# Side-chain replacements in a nanobody designed against a GIY-YIG protein

The target was a GIY-YIG domain-containing protein from *Halanaerobium saccharolyticum*.

Target sequence: MNTIKIGNKTFEEWQEQWIEIGEYKNIDFSKYNKNIGIYKIILDKKVVYIGRATEYDNGGFRKRLSDYTRKSESARSYNSGKKLKQNIKNADIEIIIVGNDLAAVEITKRLEHLMIAIHWPKWNRN

Starting nanobody, numbered sequentially along the chain: QVQLQESGGGVVGPGGSLRLACAFSGRISSFRVLAWFRQTPGEERDFVAAIRNEDGPQSYGDFVEGRFTITRDNAKNTVNLQMNFLKPEDTADYYCAAIGIGPAGLLIIYWGQGTQVTVSS

Computed backbone of the complex, before any changes:
């Protein structure tokens, strides 16, 4: 069986790295202020969105994930950003921590694209 | 069981266009994702574009920036990559892949032989 490698891990090895961090409204995001990687948003036991946090020196996961509940209109995704703001409070969140430096940013981008292609979440398509 | 063969590579100037084709034979219906990757010497294969085998939604790597379009032609059993506004950074070997989910969730990947794209002035 051929594999796809991203950095030092295969896709399957990355799939083992998902961490359940709980329901969005209950998460203390300050714990992830300098961590970057990918996240998946789960509603009704279905993955509805996969995204990335890449600003390791500007809040990492904390900033990226907390932005969904801001009242200002700052989301870059048009339809998906609005759907996420409306639904995310009760969603389950999982993350893969890739790292905290520039090399981890490139791995994170590649990992996100492959995860989206494989999982094909309904809100990534807009 | 599945064979993939790329074609359409070549040499083109910056700003030019190429159309890559991936012809496949065998049982492709068990594969959920058809994709293009690219590779430069000494680097990992990097994701370019993917299309779902049955319903046609597409995804692209960030570097594509709207310049490439992946399409599926079921009648001809091909997956095509239209590449526009090519840059020197797009120079690579381009590989077609059929990707499925096997037992225990493992990926099953069939690769083509590759086709070289060279963008030079």
């Amino acid at each position: 069986m051929n594999t796809i490698k991203i950095g030092n891990k295969t896709f399957e090895e990355w799939q083992e790295q998902w961490i359940e961090i709980g329901e969005y409204k209950n998460i203390d995001f300050s714990k992830y202020n300098k961590n970057i990687g990918i996240y998946k948003i789960i509603l009704d036991k279905k993955v509805v969105y996969i995204g990335r946090a890449t600003e390791y020196d500007n809040g990492g996961f904390r900033k990226r994930l907390s932005d969904y509940t801001r009242k200002s209109e700052s989301a870059r995704s048009y339809n998906s950003g609005k759907k996420l703001k409306q639904n995310i409070k009760n969603a389950d969140i999982e993350i893969i921590i890739v790292g905290n430096d520039l090399a981890a940013v490139e791995i994170t981008k590649r990992l996100e694209h492959l995860m989206i292609a494989i999982h094909w979440p309904k809100w990534n398509r807009n | 069981q599945v064979q993939l063969q790329e074609s359409g590579g070549g040499v083109v100037g910056p700003g030019g266009s190429l159309r890559l084709a991936c012809a496949f034979s065998g049982r492709i219906s068990s594969f959920r994702v058809l994709a293009w990757f690219r590779q430069t010497p000494g680097e990992e294969r990097d994701f370019v574009a993917a299309i779902r085998n049955e319903d046609g939604p597409q995804s692209y790597g960030d570097f594509v920036e709207g310049r490439f379009t992946i399409t599926r032609d079921n009648a001809k059993n091909t997956v095509n990559l239209q590449m526009n506004f090519l840059k020197p950074e797009d120079t690579a070997d381009y590989y077609c892949a059929a990707i499925g989910i096997g037992p225990a969730g493992l990926l099953i990947i069939y690769w083509g032989q590759g086709t070289q794209v060279t963008v030079s002035s």

All structures and binding effects here are model predictions, and experiments might show otherwise.

## Step 1: I to E at position 108

Replacing I with E at position 108 of CDR3 lowered predicted affinity relative to the parent, the best design so far. The isoleucine had rested against target M1, whereas the glutamate made no lasting contact. A charged side chain may have been unwelcome beside this nonpolar residue.

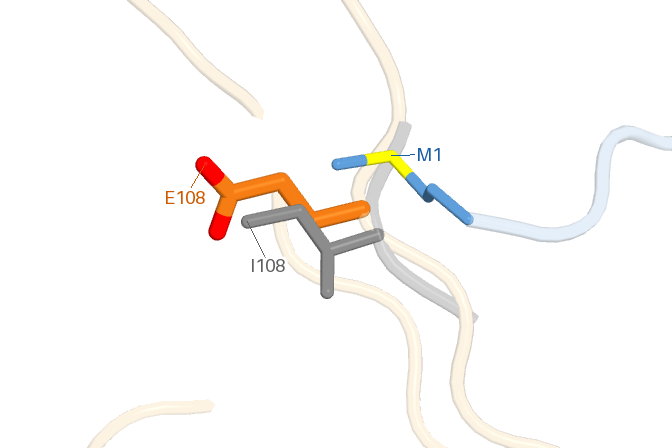
I to E at position 108 near target M1, with the old side chain gray, the new one orange and target residues blue. Here and below, any dashes link polar atoms that lie close in one sampled model; a bond that most other predictions lack is treated as absent in the text.

## Step 2: A to V at position 50, S to D at 59, L to V at 107

This variant scored far below the parent and could not be placed reliably on the target. In the parent's CDR2, A50 grazed target A117 and W120, and S59 lay against W120. L107, in CDR3, packed against target F11, E12 and I118, with its backbone hydrogen-bonded to E12. Crowding, a charge beside the tryptophan or the shorter reach of valine could each have contributed.

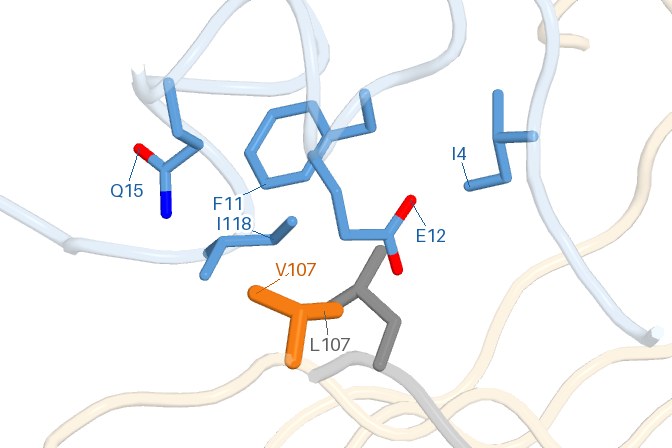
L to V at position 107, with target I4, F11, E12, Q15 and I118.

## Step 3: I to Q at position 109

With Q in place of I at CDR3 position 109, the design scored below the parent. The isoleucine had covered target N2, T3 and I4; the glutamine packed only against I4 and hydrogen-bonded to its backbone. Elsewhere, binder R52 gained a hydrogen bond to the target I118 backbone, and binder E44 lost its packing against target I6. The new bonds apparently did not compensate for the lost packing.

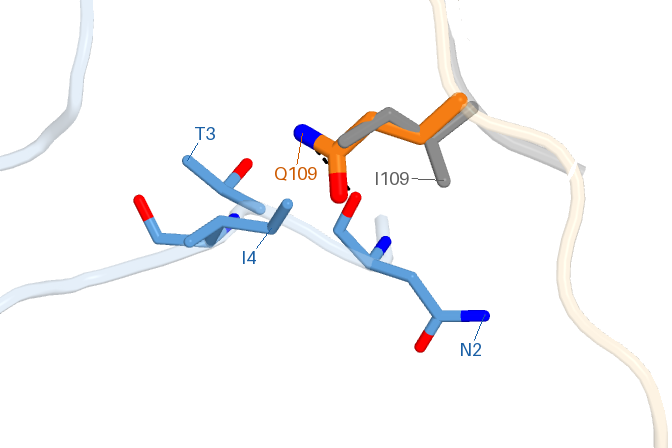
I to Q at position 109, with target N2, T3 and I4.

## Step 4: P to L at position 57, L to G at 107, I to L at 109

Predicted affinity fell sharply with these replacements, and no dependable complex emerged. The parent's P57, in CDR2, had leaned on target W120. Glycine removed the side chain that met target F11 and I118, while leucine altered the branching beside target I4. The loss of hydrophobic packing at 107 was a plausible cause, but was not tested alone.

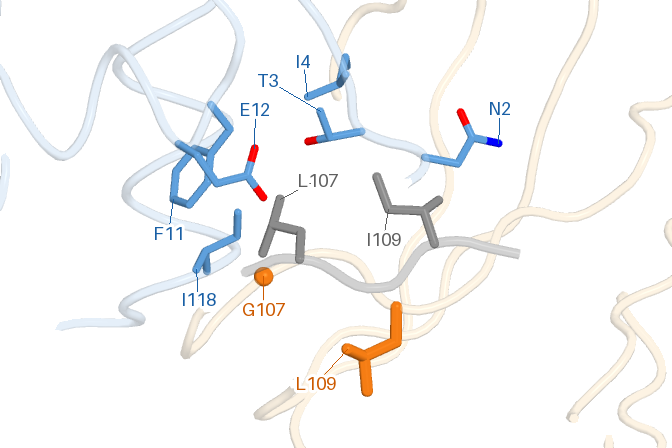
L to G at position 107 and I to L at 109, with target N2, T3, I4, F11, E12 and I118.

## Step 5: L to Y at position 107, I to T at 109

The pair scored far below the parent and left the binding arrangement uncertain. Tyrosine brought a large ring to the site beside target F11 and I118, and threonine brought a hydroxyl to the site beside target I4. Either might have disturbed a largely hydrophobic fit.

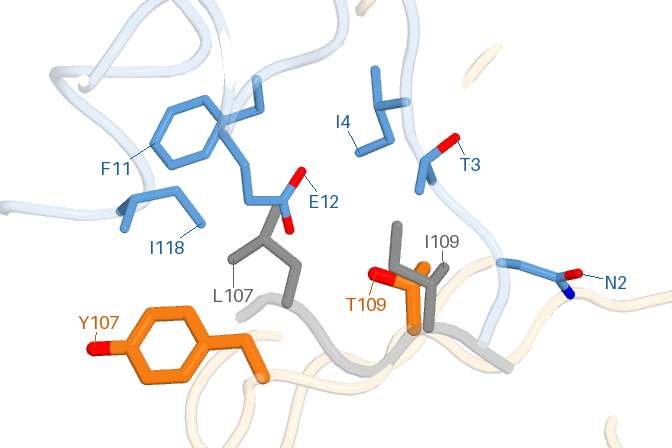
L to Y at position 107 and I to T at 109, overlaid on the parent's pose, with target N2, T3, I4, F11, E12 and I118.

## Step 6: V to F at position 33, P to S at 57, L to F at 107

These replacements gave much lower predicted affinity, again without a trustworthy structure. The parent's V33, in CDR1, and L107 both touched target I118, so phenylalanines at both positions may have overfilled that region. Serine also removed the proline ring that had lain against target W120.

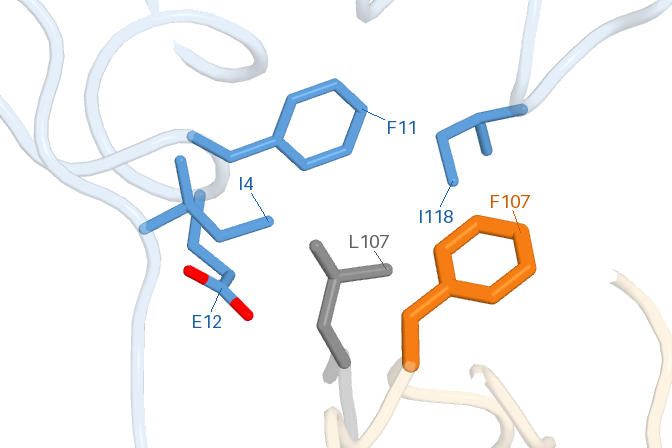
L to F at position 107, overlaid on the parent's pose, with target I4, F11, E12 and I118.

## Step 7: V to T at position 33, I to K at 99, L to V at 106

This combination scored far below the parent, and its placement was unresolved. In the parent, V33 met target I118, while in CDR3 I99 brushed target I4 and I118 and L106 lay against target E12. Burying a lysine among isoleucines would be costly, although the effect could not be separated from those of the polar threonine and the shorter valine.

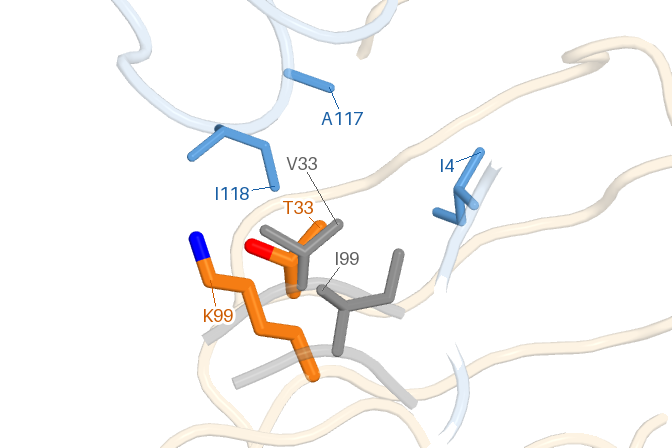
I to K at position 99 and V to T at 33, overlaid on the parent's pose, with target I4, A117 and I118.

## Step 8: I to F at position 108

Changing I to F at position 108 left predicted affinity about the same, and the parent was retained. Like the glutamate of step 1, phenylalanine lost steady contact with target M1. That contact therefore seemed dispensable, and the earlier decline more likely reflected glutamate's charge or polarity.

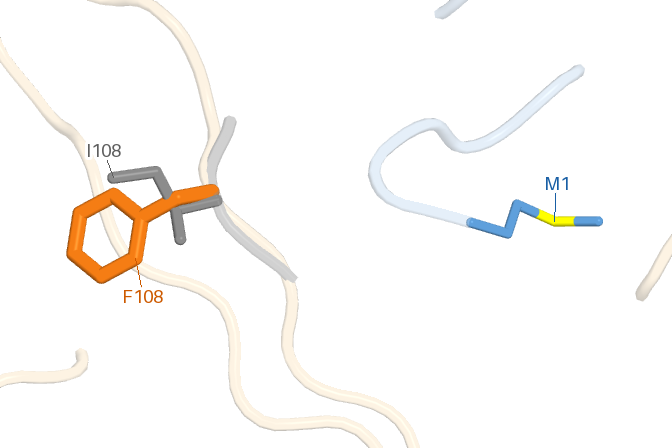
I to F at position 108, with target M1.

## Step 9: I to V at position 109

The design with V for I at position 109 scored above the parent and took its place. Valine kept the packing against target N2, T3 and I4 and added a backbone-to-backbone hydrogen bond with N2. Being smaller but, unlike glutamine, still nonpolar and β-branched, it may have let the chains approach more closely.

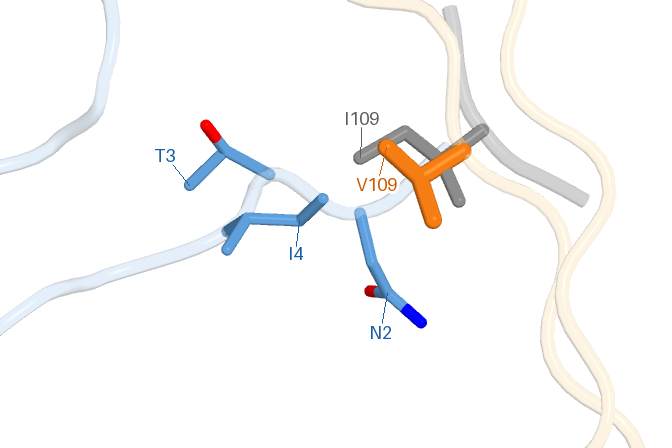
I to V at position 109, with target N2, T3 and I4.

## Step 10: R to N at position 52, P to R at 57, Q to T at 58

Predicted affinity was higher with these CDR2 replacements, which were all carried forward. Binder R52 had packed against target W120 but sat near the like charge of target R125; asparagine kept the packing without that charge. P57 had touched target W120 and R125, whereas R57 lay against W120 and N126 and hydrogen-bonded to the W120 backbone. Position 58 remained peripheral. Relieved repulsion and the new bond were both plausible contributors, though neither was isolated.

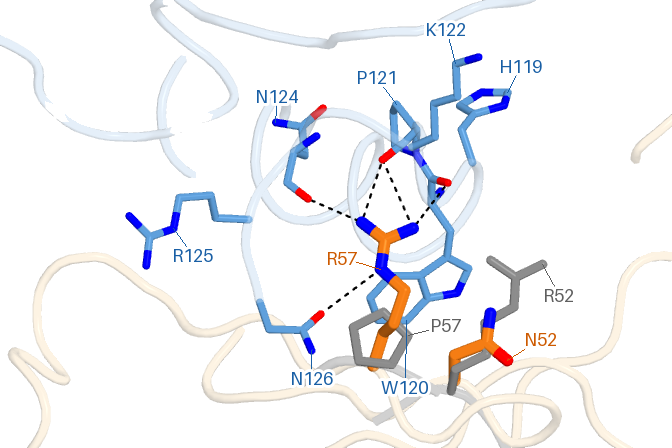
P to R at position 57 and R to N at 52, with target H119, W120, P121, K122, N124, R125 and N126.

## Step 11: L to W at position 107

Exchanging L for W at position 107 made predicted affinity much lower. Tryptophan preserved leucine's packing against target F11 and I118 and its backbone hydrogen bond to target E12, and the backbone of binder Y60 gained a bond to target H113. The contacts thus did not explain the decline. Taken with the earlier variants at 107, it suggested a site sensitive to side-chain size and shape.

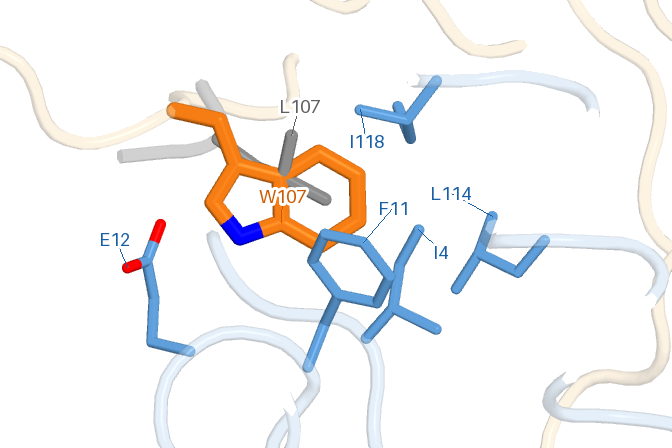
L to W at position 107, with target I4, F11, E12, L114 and I118.

## Step 12: V to T at position 33, I to L at 101

This pair scored above the parent and was carried forward. In that parent, V33 only skimmed target A117, I118 and W120. The similarly sized threonine packed against A117 and hydrogen-bonded to its backbone and to W120. In CDR3, I101 had hardly reached target I118, but leucine settled against both F11 and I118. Binder R32 also gained packing against target W120, as did binder L107 against target I4.

Either replacement could have supplied the gain. The presence of T33 here suggested that it had not by itself caused the decline in step 7.

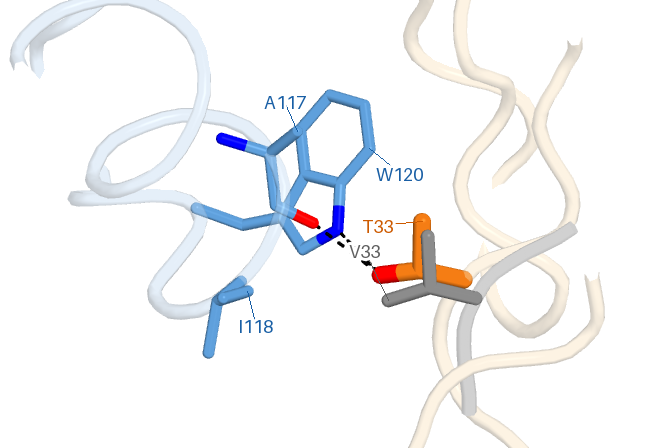
V to T at position 33, with target A117, I118 and W120.

## Step 13: T to I at position 58, A to S at 104

The variant scored about level with the parent and was not kept. Position 58 made only glancing contact with target W120 and N126 as either residue, and CDR3 position 104 had no consistent partner before or after. Both probably lay too far out for their polarity to matter.

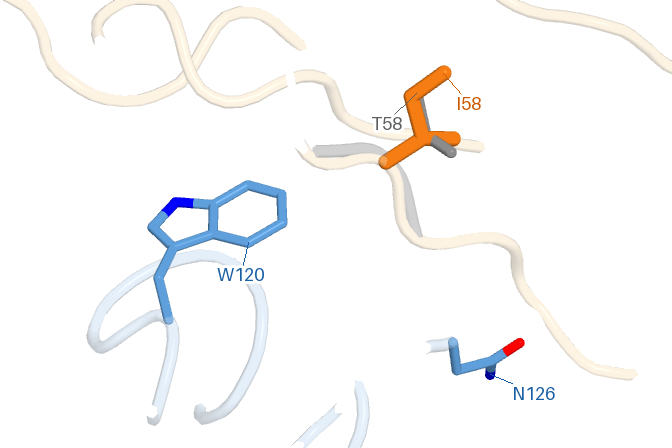
T to I at position 58, with target W120 and N126.

## Step 14: I to F at position 51, L to F at 106

With both phenylalanines, predicted affinity was essentially unchanged, so the parent stood. F51, in CDR2, grazed target W120 as isoleucine had, and F106 took over leucine's packing against target E12. The rings appeared to be accommodated without finding new partners.

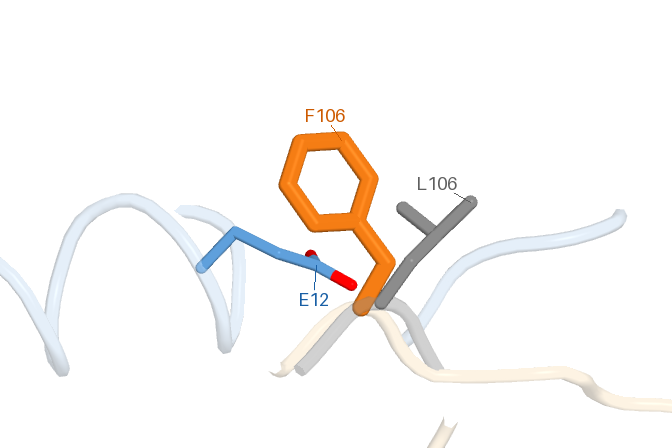
L to F at position 106, with target E12.

## Step 15: T to V at position 58

Replacing T with V at position 58 gave a design that scored much like the parent, which was retained. Threonine had lightly touched target W120 and N126, and valine added only a faint contact with R125. The hydroxyl apparently contributed little.

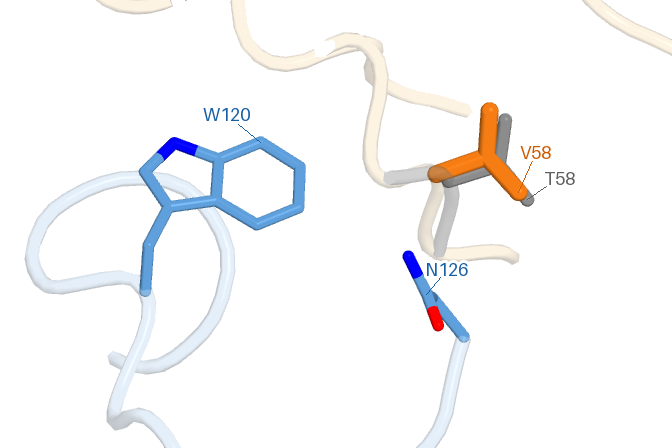
T to V at position 58, with target W120, R125 and N126.

## The resulting design and the target's preferences

The best design came from step 12 and differed from the start at T33, N52, R57, T58, L101 and V109. It scored far above the starting nanobody, and its interface was modelled with confidence.

Final sequence: QVQLQESGGGVVGPGGSLRLACAFSGRISSFRTLAWFRQTPGEERDFVAAINNEDGRTSYGDFVEGRFTITRDNAKNTVNLQMNFLKPEDTADYYCAAIGLGPAGLLIVYWGQGTQVTVSS

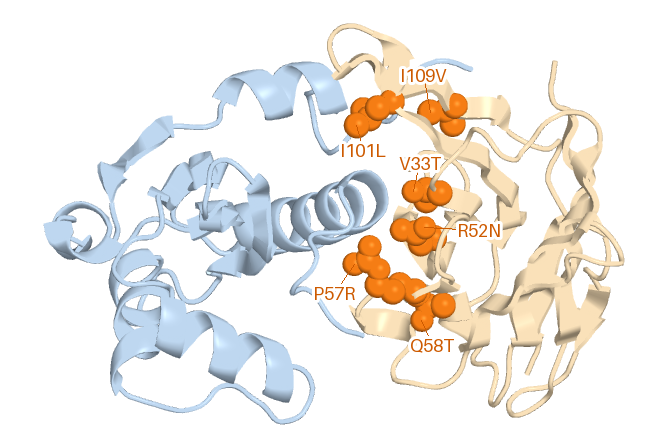
The final complex, with the target pale blue, the binder pale orange and side chains that differ from the start as orange spheres.

The predictions favored medium-sized aliphatic side chains over the target's hydrophobic patch: leucines at binder positions 107 and 101 against F11 and I118, and valine at 109 against I4, supported by binder I99, F37 and W111. Around target W120 they favored packing from binder R32, A50 and S59 together with polar residues, namely a neutral N52 and hydrogen bonds from T33 and R57.

The framework supplied salt bridges from binder E44 and D46 to target R110 and from binder D62 to target R52, while binder F47 lay against target H113 and A117. These positions were never varied, so their importance was untested.

Binder positions 51, 58, 104 and 106 tolerated some change, as did 108 with a nonpolar residue. The predictions disfavored glutamate at 108, glutamine at 109 and especially tryptophan at 107. Lysine at 99 and other residues at 107 were also suspect, though they were tried only in combination.